# Interface edits in a minibinder against MJ1331

The starting design is a 63-residue minibinder that rests its third strand, first helix and a C-terminal loop against the acylphosphatase-like domain of MJ1331 from Methanocaldococcus jannaschii. All structures and binding changes here are computed, not measured.

Target sequence: TYELRIYGNVECAEFIDKVESLGKLLDVNGVVYVYKDSVRILANFPNEKKRQLFKEIIKDLEDDGGLIKVERIEERDLNTYIEFPNGLNKIST

Starting design: DPNVKIDRVERDGIATVTFRYRDQKGRPRIQVLRFPAGAEAAQENIPLIARLLRQGMIRNPPQ

Predicted complex (target, then binder):
Amino acid sequence: TYELRIYGNVECAEFIDKVESLGKLLDVNGVVYVYKDSVRILANFPNEKKRQLFKEIIKDLEDDGGLIKVERIEERDLNTYIEFPNGLNKIST
Amino acid sequence: DPNVKIDRVERDGIATVTFRYRDQKGRPRIQVLRFPAGAEAAQENIPLIARLLRQGMIRNPPQ
């Protein structure tokens, strides 16, 4: 299970909705939430290639107005497995 | 917080974290999570994991 931290101008609901949708497309199971000045994800990926693809697509996400800006994505391996229900789901913190 | 009791034991470089809580139907549940003692990401996320367990957003690990 991995933790991703996404930094930049990313806290809007549109960005979170796009991340959730991408998770469905790539079979990512976990949670996404806003914490301090970052969007954070705790999730399982089907394989390393899909994890890399997920990060690359997020890195290039922008809204129609260009207000969304991903500056940096940090990744850490939890070195353990947490089983999440199907889907990447937004939670409140 | 206090609705999930969390116990951590470290042995031979492995951390074993036990979460004791009541699920949304009031049933007592126990969840065990194991990770290498140096796995900082797992350790830092224990409070979130506890909250997600209580909210029913994490399935039990394989038996």
């Amino acid at each position: 299970t991995y933790e991703l931290r996404i930094y930049g101008n990313v806290e809007c609901a549109e960005f979170i909705d796009k991340v959730e949708s991408l998770g469905k497309l790539l079979d990512v199971n976990g949670v996404v939430y806003v914490y301090k000045d970052s969007v954070r994800i705790l999730a399982n990926f089907p394989n390393e290639k899909k994890r890399q693809l997920f990060k690359e697509i997020i890195k290039d996400l922008e809204d129609d107005g260009g207000l969304i800006k991903v500056e940096r994505i940090e990744e850490r391996d939890l070195n353990t497995y947490i089983e999440f229900p199907n889907g990447l789901n937004k939670i409140s913190t | 917080d206090p609705n999930v009791k969390i116990d951590r034991v470290e042995r031979d470089g492995i951390a074993t974290v036990t979460f004791r809580y009541r699920d949304q139907k009031g049933r007592p549940r126990i969840q065990v999570l194991r990770f290498p003692a140096g796995a900082e990401a797992a350790q830092e996320n224990i409070p979130l994991i506890a909250r997600l367990l209580r909210q029913g957003m994490i399935r039990n690990p394989p038996q």

The binder's strand, from L33 to P36, lies along target N79 and T80. In the helix, A41 and A42 cover target L78, E44 forms salt bridges with target R5 and R76, and N45 hydrogen-bonds to target E3. Binder L48, I49 and L52 meet target Y33, I82 and V31, respectively. In the loop, M57 and I58 contact target I91, I82 and F84, while R59 holds target E83 by a backbone hydrogen bond and a salt bridge.

Each mutant is made from, and compared with, the best design so far, called the parent.

(1) The A39L mutant probably binds far less strongly than the parent. Binder A39 sits in a loop and only grazes target L78 and N79, yet with leucine there the complex cannot be modelled reliably. A larger nonpolar side chain may be a poor match for this edge of the site.

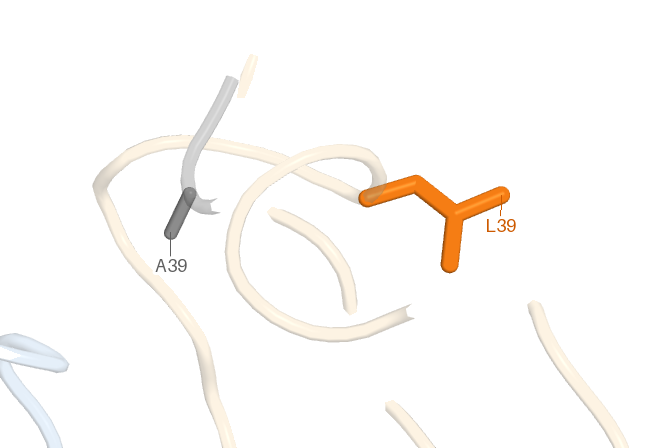
A39L, with the parent overlaid on the mutant's pose, shows the old side chain in gray and the new in orange; target residues, blue in these close-ups, are too distant to appear. These views use one predicted model apiece and draw its polar contacts as dashes; some don't hold up in repeat predictions, and the text doesn't count them.

(2) P36T+E44Y+I58A makes predicted binding much weaker. In the parent, P36 rests on target N79, E44 pairs with target R5 and R76, and I58 lies against target I82 and F84. The mutant has no dependable placement. Losing the charge or the hydrophobic bulk could be responsible, but the three edits cannot be separated.

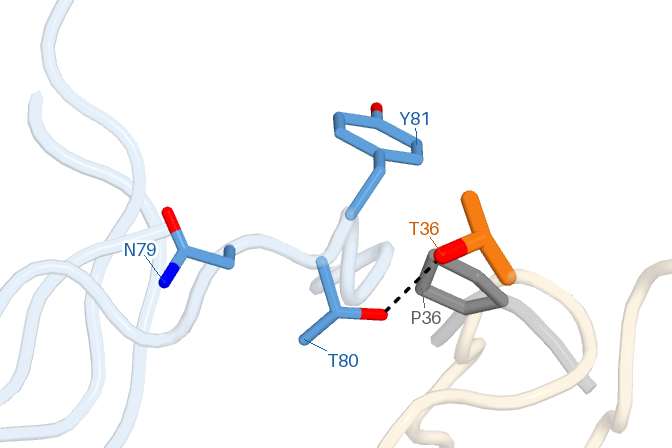
P36T, with the parent overlaid on the mutant's pose, beside target N79, T80 and Y81.

(3) Modelled with the target, D1G+A42L+N45I appears to be a much weaker binder. Binder position 1 makes no lasting contact in either form, and L42 only brushes target L78, where alanine fitted closely. I45 trades the hydrogen bond to target E3 for nonpolar contact with target L42 and L78. Binder E44 also loses target R76 and gains K36, suggesting that the edits together shift the helix.

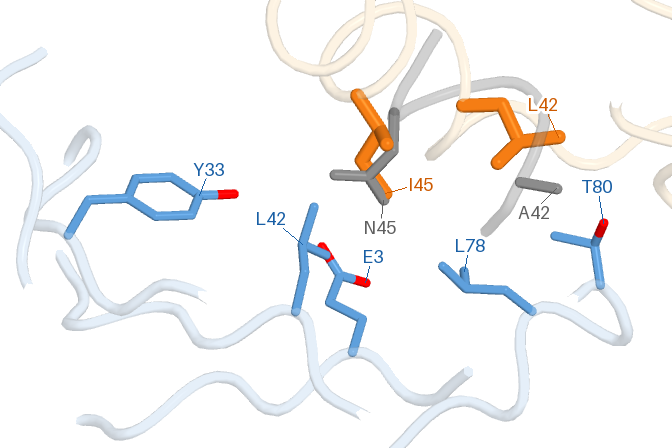
N45I and A42L among target E3, Y33, L42, L78 and T80.

(4) P61R is predicted to strengthen binding slightly, and this mutant becomes the parent. The binder's loop proline skims target E83, whereas the arginine skims target Y81. Such marginal contacts do not explain the gain.

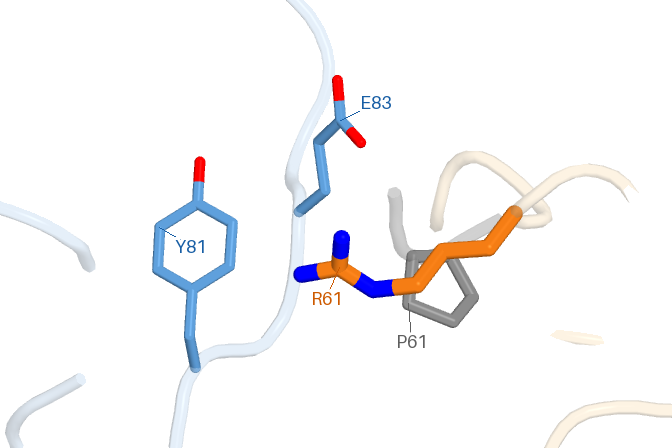
P61R with target Y81 and E83.

(5) With N45Q, the complex is expected to form far less readily. Like asparagine, glutamine at this helix position hydrogen-bonds to target E3 and touches target L42. It also reaches target L78, and binder L48 gains contact with target L42. Nothing in these contacts accounts for the loss.

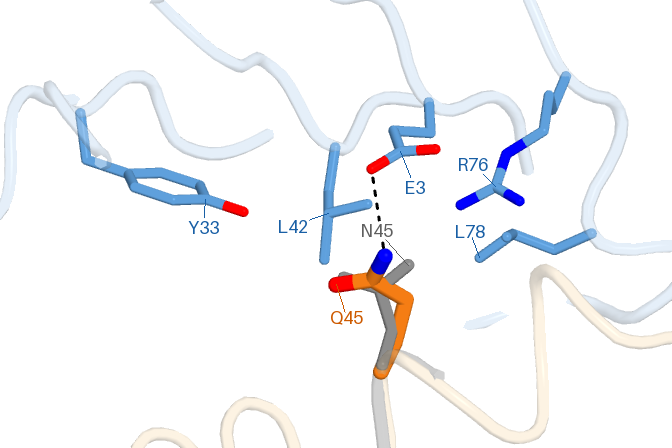
N45Q with target E3, Y33, L42, R76 and L78.

(6) The A39P mutant is predicted to bind far less strongly. Alanine's light touch on target L78 and N79 gives way to an uncertain binding mode. Proline restricts the backbone and lacks an amide hydrogen, so it may distort the binder's loop between strand and helix.

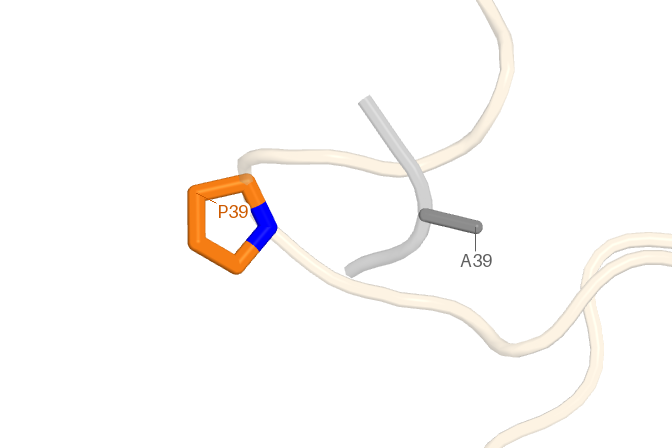
A39P, with the parent overlaid on the mutant's pose and no target residue near enough to draw.

(7) N45K makes computed binding much weaker. The lysine replaces asparagine's hydrogen bond to target E3 with a salt bridge and adds a hydrogen bond to target Y33. However, it also brings a positive charge close to target R5, R40 and R76. Repulsion from these arginines plausibly outweighs the new attractions.

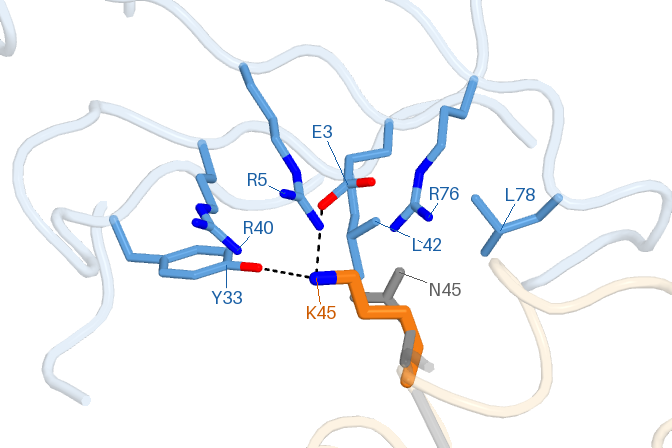
N45K among target E3, R5, Y33, R40 and R76.

(8) In the model, L48E seems a much weaker binder. The parent's helix leucine lies against the ring of target Y33, and the mutant finds no convincing position on the target. Glutamate likely gives up that hydrophobic contact and places a charge where it is costly to bury.

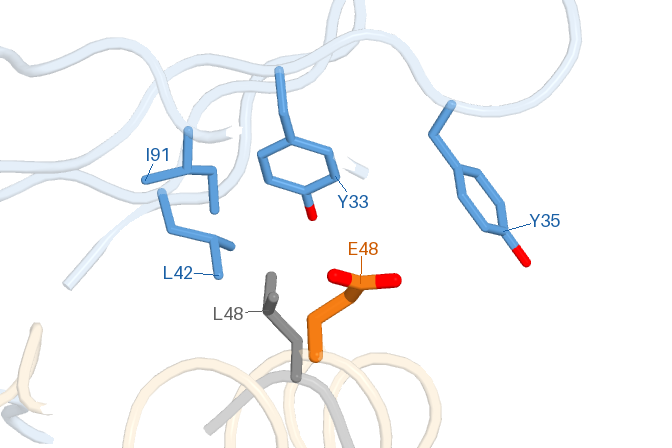
L48E with target Y33, Y35, L42 and I91.

(9) R59K leaves predicted binding about as it is, and the parent keeps arginine. Both residues lie against target E83 and form a backbone hydrogen bond with it. Lysine gains a salt bridge to that glutamate but loses contact with target P85. The shared backbone bond and positive charge may explain the tolerance.

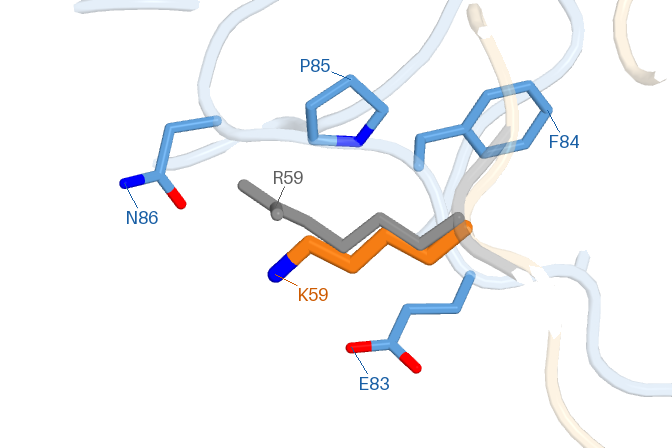
R59K beside target E83, F84, P85 and N86.

(10) With E44Y+L52W+R59K, the complex is predicted to form far less readily, and no reliable arrangement emerges. E44Y removes the charge that pairs with target R5 and R76, while L52W puts a bulky ring where leucine meets target V31. Since R59K alone is tolerated, one or both aromatic edits are the likelier cause.

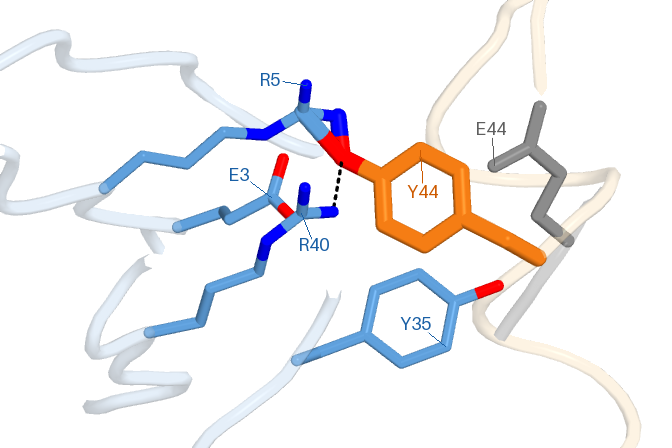
E44Y, with the parent overlaid on the mutant's pose, near target E3, R5, Y35 and R40.

(11) The A39N mutant is expected to bind more strongly and becomes the parent. Where alanine hardly reaches the target, asparagine hydrogen-bonds to the backbone of target D77 and L78 and to target N79, while resting against L78. This edge apparently rewards a side chain with polar groups, which neither leucine nor proline offers.

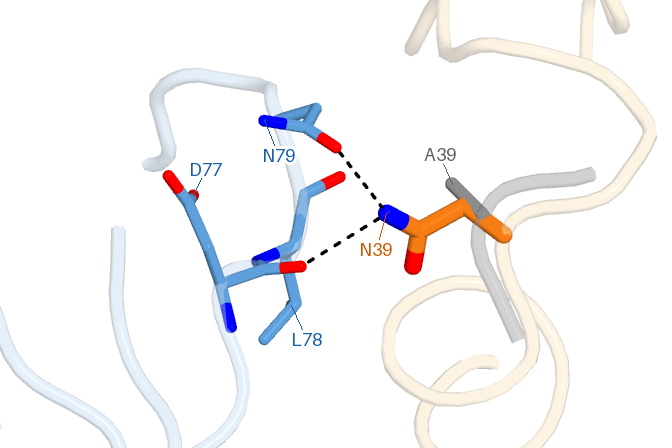
A39N with target D77, L78 and N79.

(12) N45Q, now on the parent carrying N39, makes predicted binding weaker. Glutamine again preserves the hydrogen bond to target E3 and the contact with target L42. Elsewhere, binder R59 leaves target P85 and binder R61 settles on target Y81, but neither change clearly explains the result.

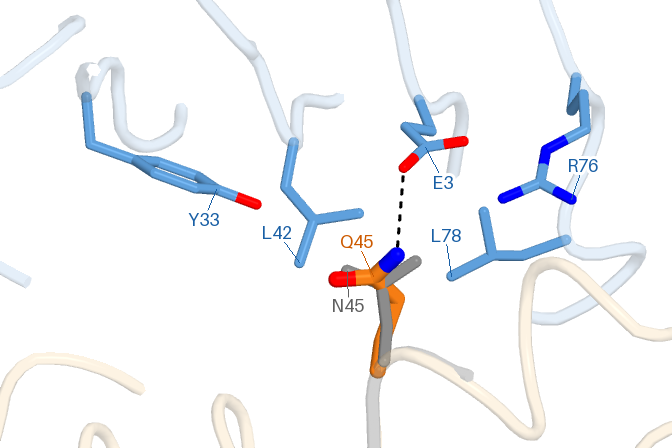
N45Q in the N39 background, with target E3, Y33, L42, R76 and L78.

(13) Modelled in the complex, G38D seems no different as a binder and is not kept. Neither glycine nor aspartate at this loop position engages the target consistently, which fits the outcome. New contacts from binder R61 to target Y81 and E83 bring no evident benefit.

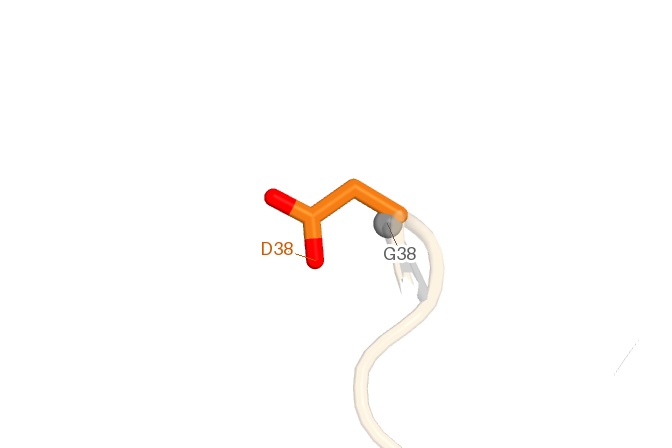
G38D, with no target residue near enough to draw.

(14) N45Q+I49L+N60L strengthens predicted binding, and all three edits pass into the parent. Q45 retains the contacts with target E3 and L42, and L49 takes over isoleucine's contact with target I82. In the loop, L60 also reaches target I82, whereas N60 has no stable partner. Because N45Q alone is unfavorable in both earlier backgrounds, fuller hydrophobic cover of target I82 is a plausible explanation, although neither leucine edit is tested alone.

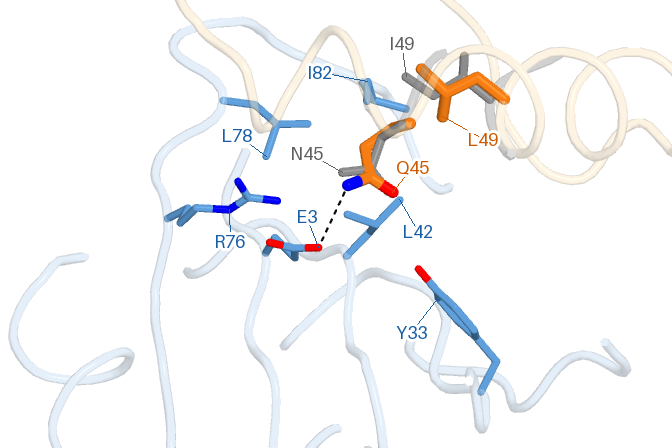
N45Q and I49L with target E3, Y33, L42, R76, L78 and I82.

(15) With P36S, the complex is expected to form about as readily, and the parent is retained. Serine gives up proline's contact with target N79 at the end of the binder's strand, while binder R61 gains a salt bridge to target E83. Either the proline contact matters little or the changes offset each other.

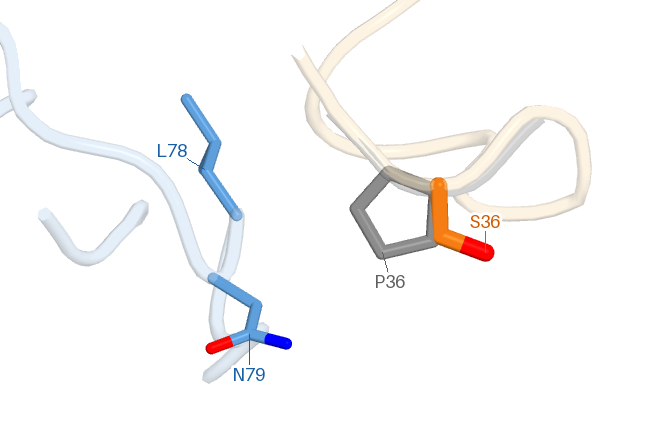
P36S beside target L78 and N79.

The best design is mutant 14, which carries A39N+N45Q+I49L+N60L+P61R. Its interface is modelled with confidence, and it is predicted to bind far more strongly than the starting design.

Final design: DPNVKIDRVERDGIATVTFRYRDQKGRPRIQVLRFPAGNEAAQEQIPLLARLLRQGMIRLRPQ

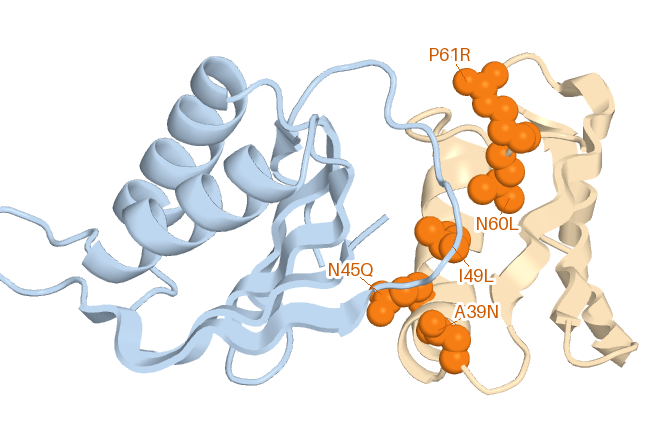
The final complex, with the target in pale blue, the binder in pale orange and the side chains that differ from the start as orange spheres.

The predictions favor a binder that holds target T80 and E83 through backbone hydrogen bonds, here from R34 and R59, and covers the nearby nonpolar surface with aliphatic side chains. That means leucine at binder position 48 against target Y33, at 52 against target V31 and I91, and at 49 and 60, together with I58, around target I82. The favored polar residues are asparagine at 39 for the target's D77 to N79 edge, glutamate at 44 for target R5 and R76, and arginine or lysine at 59. Binder position 45 suits a neutral amide facing target E3: asparagine is preferred in single comparisons, and glutamine is carried forward only alongside I49L+N60L.

Binder positions 36 and 38 tolerate serine and aspartate, respectively. The predictions argue against leucine or proline at 39, a positive charge at 45 beside the target's arginines, and a negative charge at 48. Aromatic residues at 44 or 52, leucine at 42, isoleucine at 45 and alanine at 58 also look unfavorable, though that evidence comes only from combined edits.